Q: What are the sequences?

A: The target, a CENP-V/GFA domain-containing protein from Pseudomonadota: MGFTGQCRCGRVHLQLRTETLAPLYACHCLDCQRWSGSAFALHMLCSAQAVDVSGDTLSYSHAHDGQISTQYACGTCFTRLFNETTAAPGMRVVRAGVLDGAERLTPMAHIWVARKQSWVSLPEGIAQWPQSPTPEAFASALSEQTLTSTPPPAALD

The starting 65-residue minibinder: VSKSEEMKELFEEIKRLIEEHPKKGKGYSNQTYMMMYLGLFTAYQAGDEEAFMAQVDYIRKKLKK

This is the structural model for those sequences.
Amino acid sequence: MGFTGQCRCGRVHLQLRTETLAPLYACHCLDCQRWSGSAFALHMLCSAQAVDVSGDTLSYSHAHDGQISTQYACGTCFTRLFNETTAAPGMRVVRAGVLDGAERLTPMAHIWVARKQSWVSLPEGIAQWPQSPTPEAFASALSEQTLTSTPPPAALD
Amino acid sequence: VSKSEEMKELFEEIKRLIEEHPKKGKGYSNQTYMMMYLGLFTAYQAGDEEAFMAQVDYIRKKLKK
């Protein structure tokens, strides 16, 4: 009753024990493009307690805005799996693309679209900001997304 | 006052703190505030009291000074 995920080589596994949708957003900033090697990164914020990790990982820490972010990747194939930040202690930001069934996930918001690659089209009306939103604007978007999101019909079986 | 009501009151208090702190003209980037809110919100929604109180304490320490 949650997500499983793995690195490209299968040596590192994730088990997410969450019954509710965790916040999922896309960041188009240049750093996220570099970290992902892609047009953007998909971030799913989870409690660290809800994320079981097995297999050998490597880590890399960097500082930003008085906070420290630590990235974790498979020690063998270098697939980026999650990060932690001192701005949200006890939380893990999972790379949603490593989750089994990720194709059924839709980000509720897009940030840093000022750096969005031009070929990427966003759904009409989706919450988006040129850079990071103010916390007030972001909280409103999460509240609206929660009101319009219902569990998949399979969760009601 | 029940634990559920206490957690709800704390959530609203800390949410306001995060929303109001940037308006005082000092502090962090919007991304850092966004992460503070996400950490609080996620722990609150999960009903994880230990993680929630840790977020509350952390945010109070950072934003009330």

Structures and outcomes here are computed rather than measured, so every statement about binding is a prediction.

Q: Where does the binder sit?

A: Its second helix lies across the target's strand residues Y25 and L45 and helical residues F138 and L142. Its first helix meets target P135 and E136, its third meets target loop T86 to P89, and binder S29 and T32 hydrogen-bond to target D65.

Q: What do F41R, D48E, E50Q and Y58F do in the first trial?

A: Predicted binding is essentially unchanged, so the start remains the working design. Without a hydroxyl, binder F58 loses the hydrogen bonds to target Q67 and T86 but still rests against A87 and P89, suggesting those bonds are dispensable here.

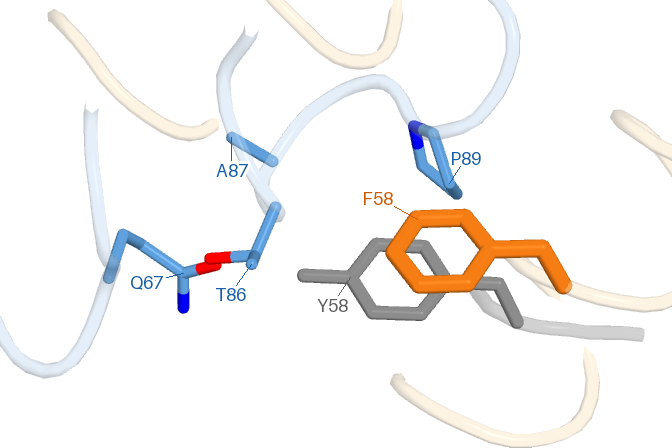
Y58F near target Q67, T86, A87 and P89, with the old side chain gray, the new orange and target residues blue. In every panel, a dashed line is a polar contact in that particular model; the discussion ignores those that don't recur across predictions.

Q: And S29N, Y37A, T42R and E50D?

A: Predicted affinity is much lower, with no reliable pose. Alanine removes the ring that covered target F138, A139 and L142, while arginine brings bulk and charge toward target L45 and C46. Either could be responsible.

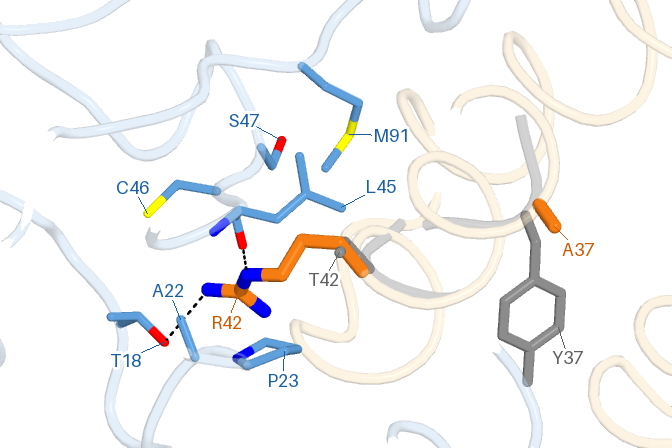
T42R and Y37A, with target P23, L45 and C46.

Q: What about S29D, G39P and E50M?

A: These are expected to hurt. Binder positions 29 and 32 lose their hydrogen bonds to target D65, perhaps because the new aspartate repels it. Binder P39 gains packing against target L45, A88 and M91, but proline can distort a helix.

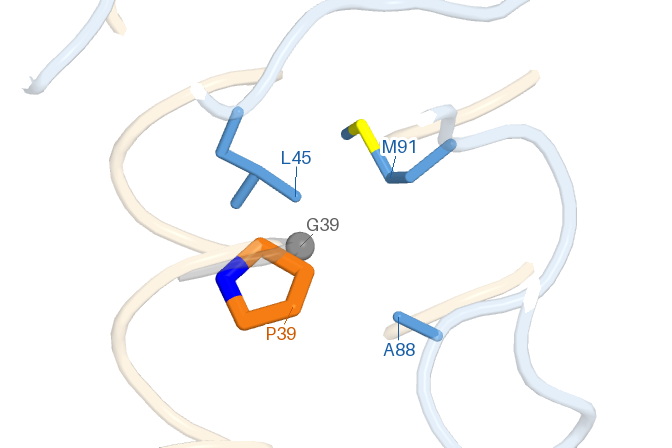
G39P beside target L45, A88 and M91.

Q: How do E19F, Y37W and L38H fare?

A: Predicted binding is improved, and this becomes the working design. Binder F19 spreads across target P135, E136 and A139, where glutamate met only the like-charged E136. Binder W37 keeps tyrosine's partners with a larger ring, and H38 trades target P23 for L142. Aromatic rings plausibly suit this largely nonpolar surface, though no substitution is tested alone.

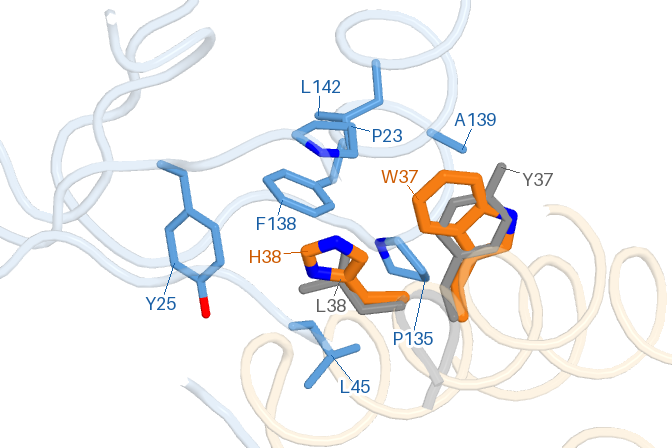
L38H and Y37W, with target Y25, L45, F138 and L142.

Q: What follows from S2T, P22H, E50K and Y58N?

A: Predicted affinity is higher, and all four enter the working design. Binder H22 lies against target T134 and P135, which proline only grazed. The smaller N58 keeps the hydrogen bond to target T86's backbone, while binder K62 takes over the one to Q67. Binder N30 gains a bond to target S132's backbone. Neither T2 nor K50 makes lasting target contact.

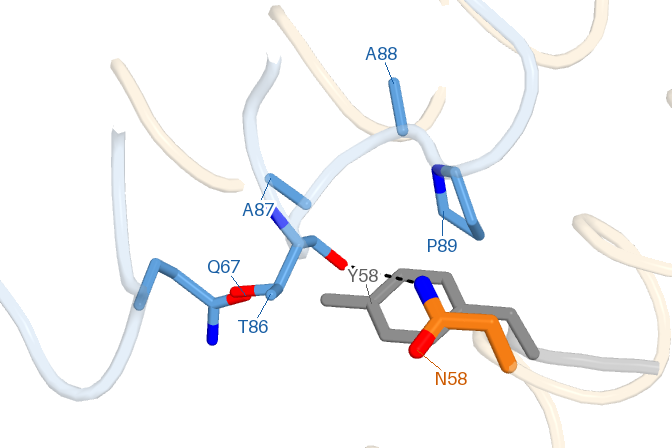
Y58N near target Q67, T86 and P89.

Q: And H22S, H38L and N58Y?

A: Predicted binding is reduced. Serine no longer reaches target T134, leucine gives up target L142 for P23, and binder N30 loses its bond to target S132. Tyrosine regains its earlier contacts, apparently without compensating.

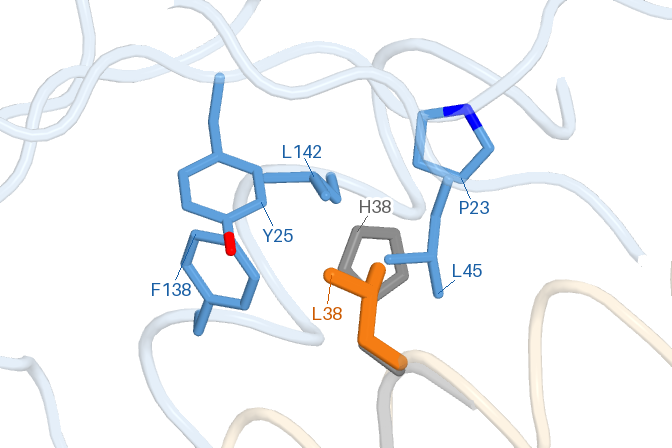
H38L among target P23, Y25, L45, F138 and L142.

Q: What about H22S, Y28I, M34W and M35V?

A: Together they are expected to hurt badly. Binder I28 scarcely reaches target D65, and V35 leaves target L45 for A87. Binder W34 keeps methionine's partners, target Y25, I111, P133 and F138, but its bulk may shift the helix, since binder W37 and H38 both lose target L142.

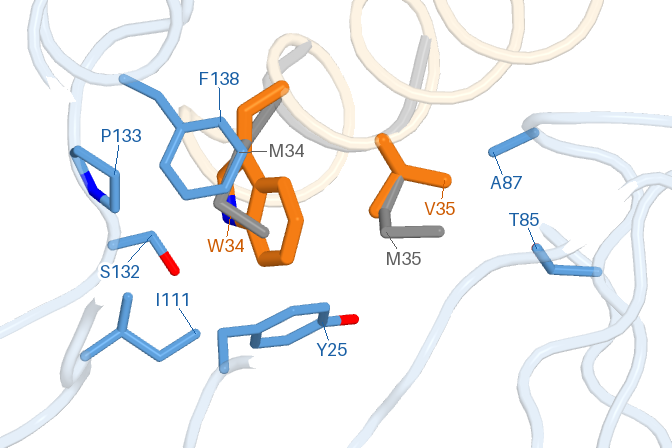
M34W and M35V, with target Y25, A87, I111 and F138.

Q: How does the trial of Y33F, M34E and M35D go?

A: Predicted affinity is far lower, and no dependable pose emerges. Acids replace methionines that lay against nonpolar target residues, including I111 and L45. Burying those charges would probably be costly.

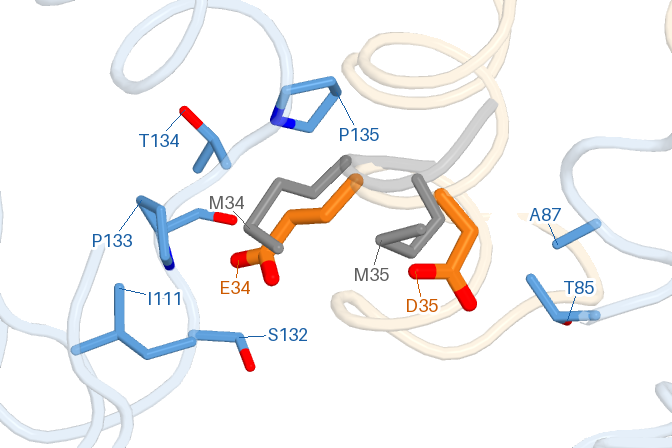
M34E and M35D laid onto the working design's pose, near target T85, I111 and P133.

Q: And T42S, Q45H and N58D?

A: Predicted binding is reduced. Binder S42 hydrogen-bonds to target L45's backbone but loses threonine's packing on L45, C46 and M91, suggesting the methyl group is useful. Binder D58 loses the bond to target T86, and H45 remains peripheral.

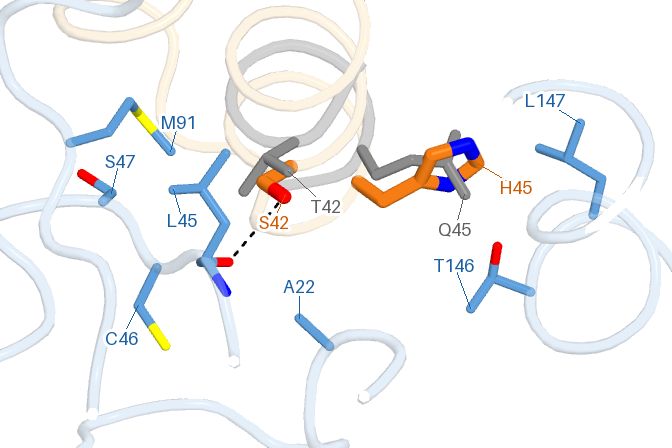
T42S and Q45H, with target L45, C46, M91 and T146.

Q: What do F19S, Q31L, M36D and T42M do?

A: They are expected to hurt severely, leaving the pose uncertain. Serine removes the ring over target P135 and A139, and methionine may crowd threonine's place beside target L45. Without a trustworthy pose, the cause stays open.

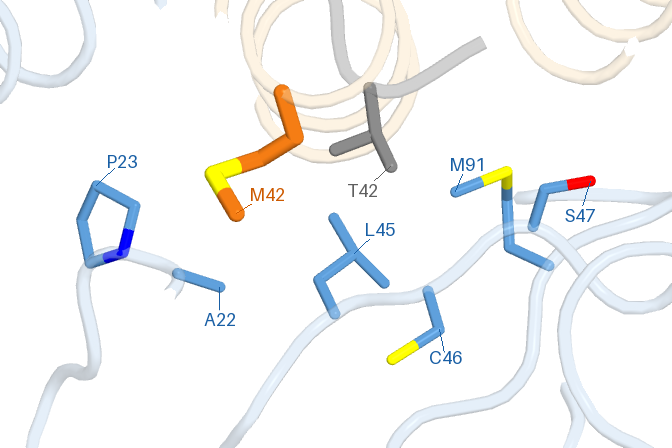
T42M near target L45, C46 and M91.

Q: What about Y28R, D48A and N58W?

A: Predicted affinity is much lower. Binder R28 fails to engage target D65 despite their opposite charges, and A48 cannot keep aspartate's hydrogen bonds to target S47 and Q49. Binder W58 packs along the target loop but loses the bond to T86.

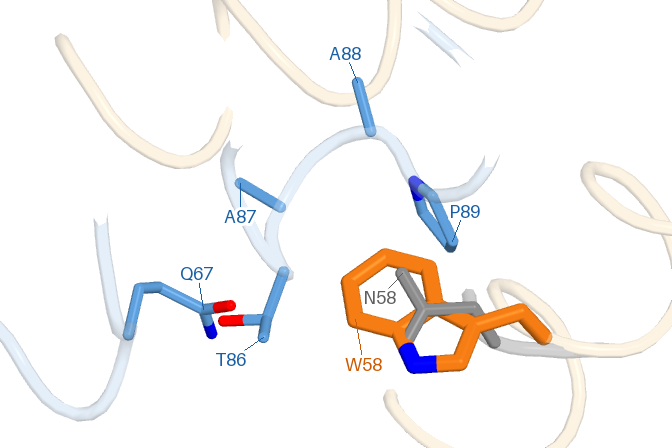
N58W beside target T86, A87 and P89.

Q: And K23R, N30S, Y33D and A46H?

A: Predicted binding is greatly reduced, even though binder R23 forms a salt bridge with target E136. The shorter S30 loses its hold on target S132 and P133, and D33 only brushes target P135, which the tyrosine ring covered.

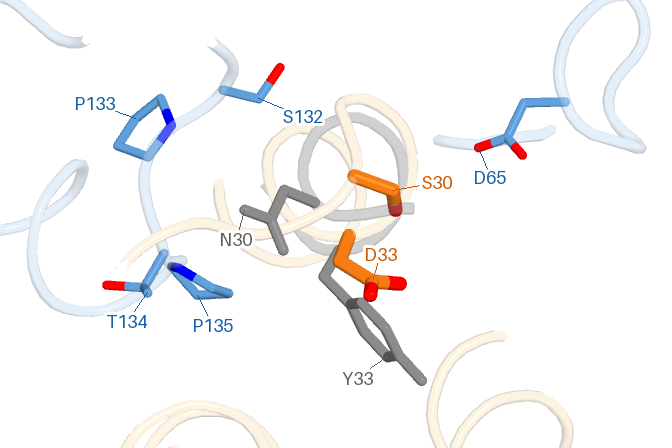
N30S and Y33D near target S132, P133 and P135.

Q: How do F41M, A43P, A46D and Q55F fare?

A: This set is expected to hurt considerably. Binder M41 loses target L142 and T146, while F55 exchanges a hydrogen bond to target A87's backbone for packing on P89. Proline may disturb the second helix, and distant contacts also disappear, including binder M34's with target Y25.

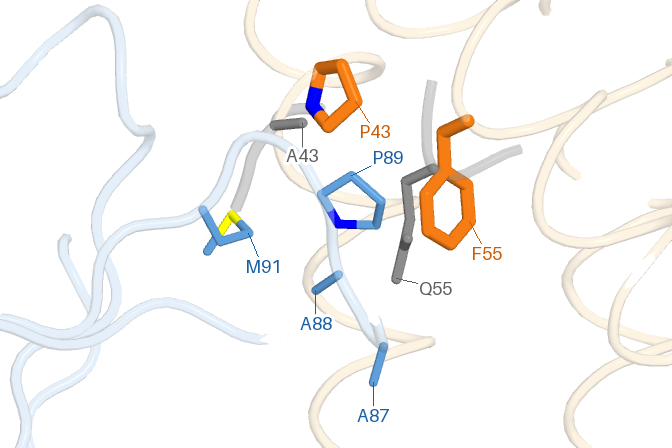
Q55F and A43P, with target A87, P89 and M91.

Q: What about N30D, N58V and K62E?

A: Predicted affinity is lower. The replaced side chains lose their hydrogen bonds to target S132, T86 and Q67. Asparagine and lysine can donate to backbone carbonyls, whereas these replacements cannot, which may explain the result.

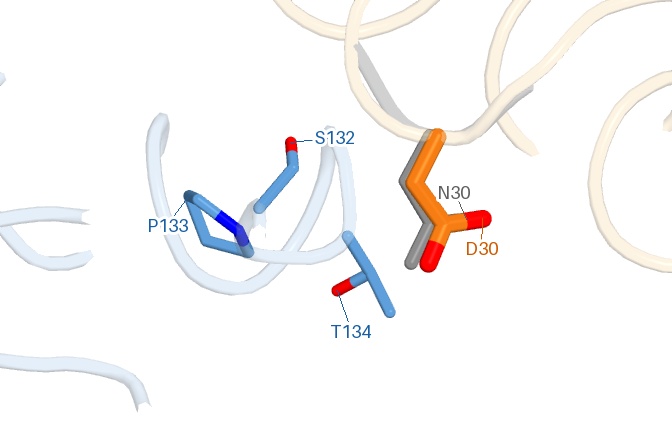
N30D beside target S132, P133 and T134.

Q: And N30S, Q31H and A43D?

A: Predicted binding is sharply reduced. Binder H31 and D43 gain hydrogen bonds to target S132 and S47 respectively, but position 30 loses its bond to S132 and binder D48 its bond to S47. The new bonds seem to be poor substitutes, and D43 also puts charge against target M91.

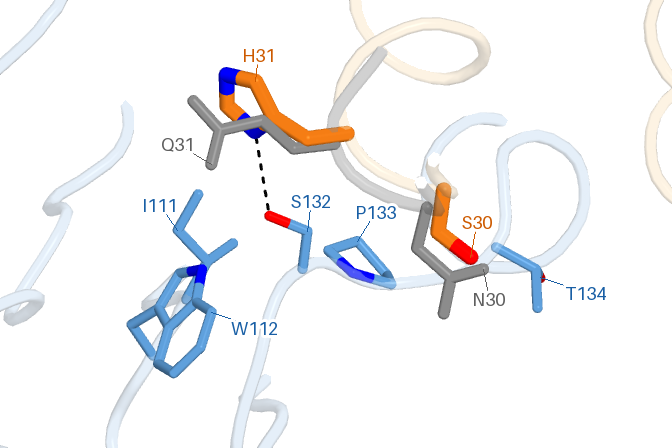
N30S and Q31H near target S132 and P133.

Q: What happens with F19R, Y33F, G39E and Q55F?

A: Predicted affinity is far lower, without a credible pose. Arginine replaces the ring on target P135 and A139, and glutamate adds bulk and charge where glycine sat near target L45, A88 and M91. The individual effects cannot be separated.

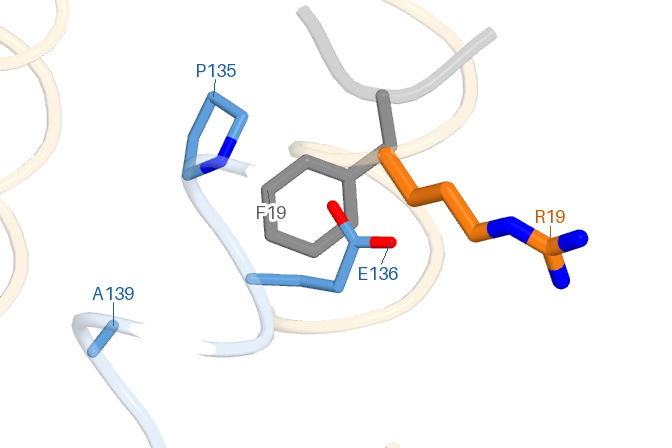
F19R near target P135, E136 and A139.

Q: Which design comes out best?

A: The one from the fifth trial, carrying S2T, E19F, P22H, Y37W, L38H, E50K and Y58N. Its modeled interface is confident, and predicted binding is greatly improved over the start.

Its sequence: VTKSEEMKELFEEIKRLIFEHHKKGKGYSNQTYMMMWHGLFTAYQAGDEKAFMAQVDNIRKKLKK

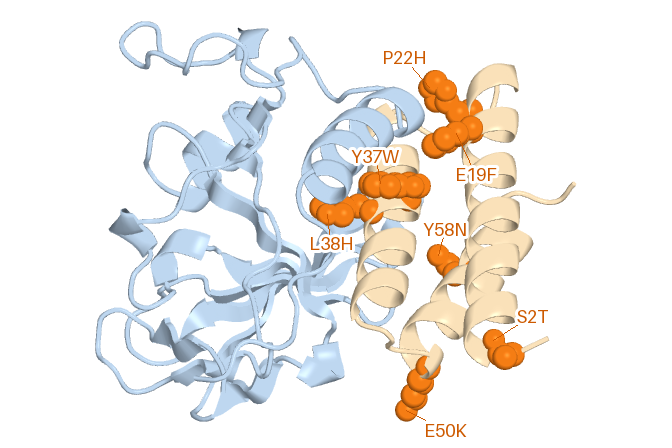
The final complex, with the target pale blue, the binder pale orange and side chains that differ from the start as orange spheres.

Q: What does this target want from a binder?

A: Substitutions came in groups, so preferences at single positions are inferences. The predictions favor rings at binder positions 19, 22, 33, 37 and 38, covering the target from T134 to L142, and flexible methionines at 34 and 35 against target Y25, I111 and L45. They also favor compact threonine at binder position 42 and glycine at 39.

Around that core, they favor hydrogen-bonding side chains: binder S29 and T32 for target D65, N30 for target S132, D48 for target S47 and Q49, and Q55, N58 and K62 for the target loop around T86. They disfavor charges against the nonpolar patch, prolines within the second helix, and trading away N30's bond for new contacts nearby.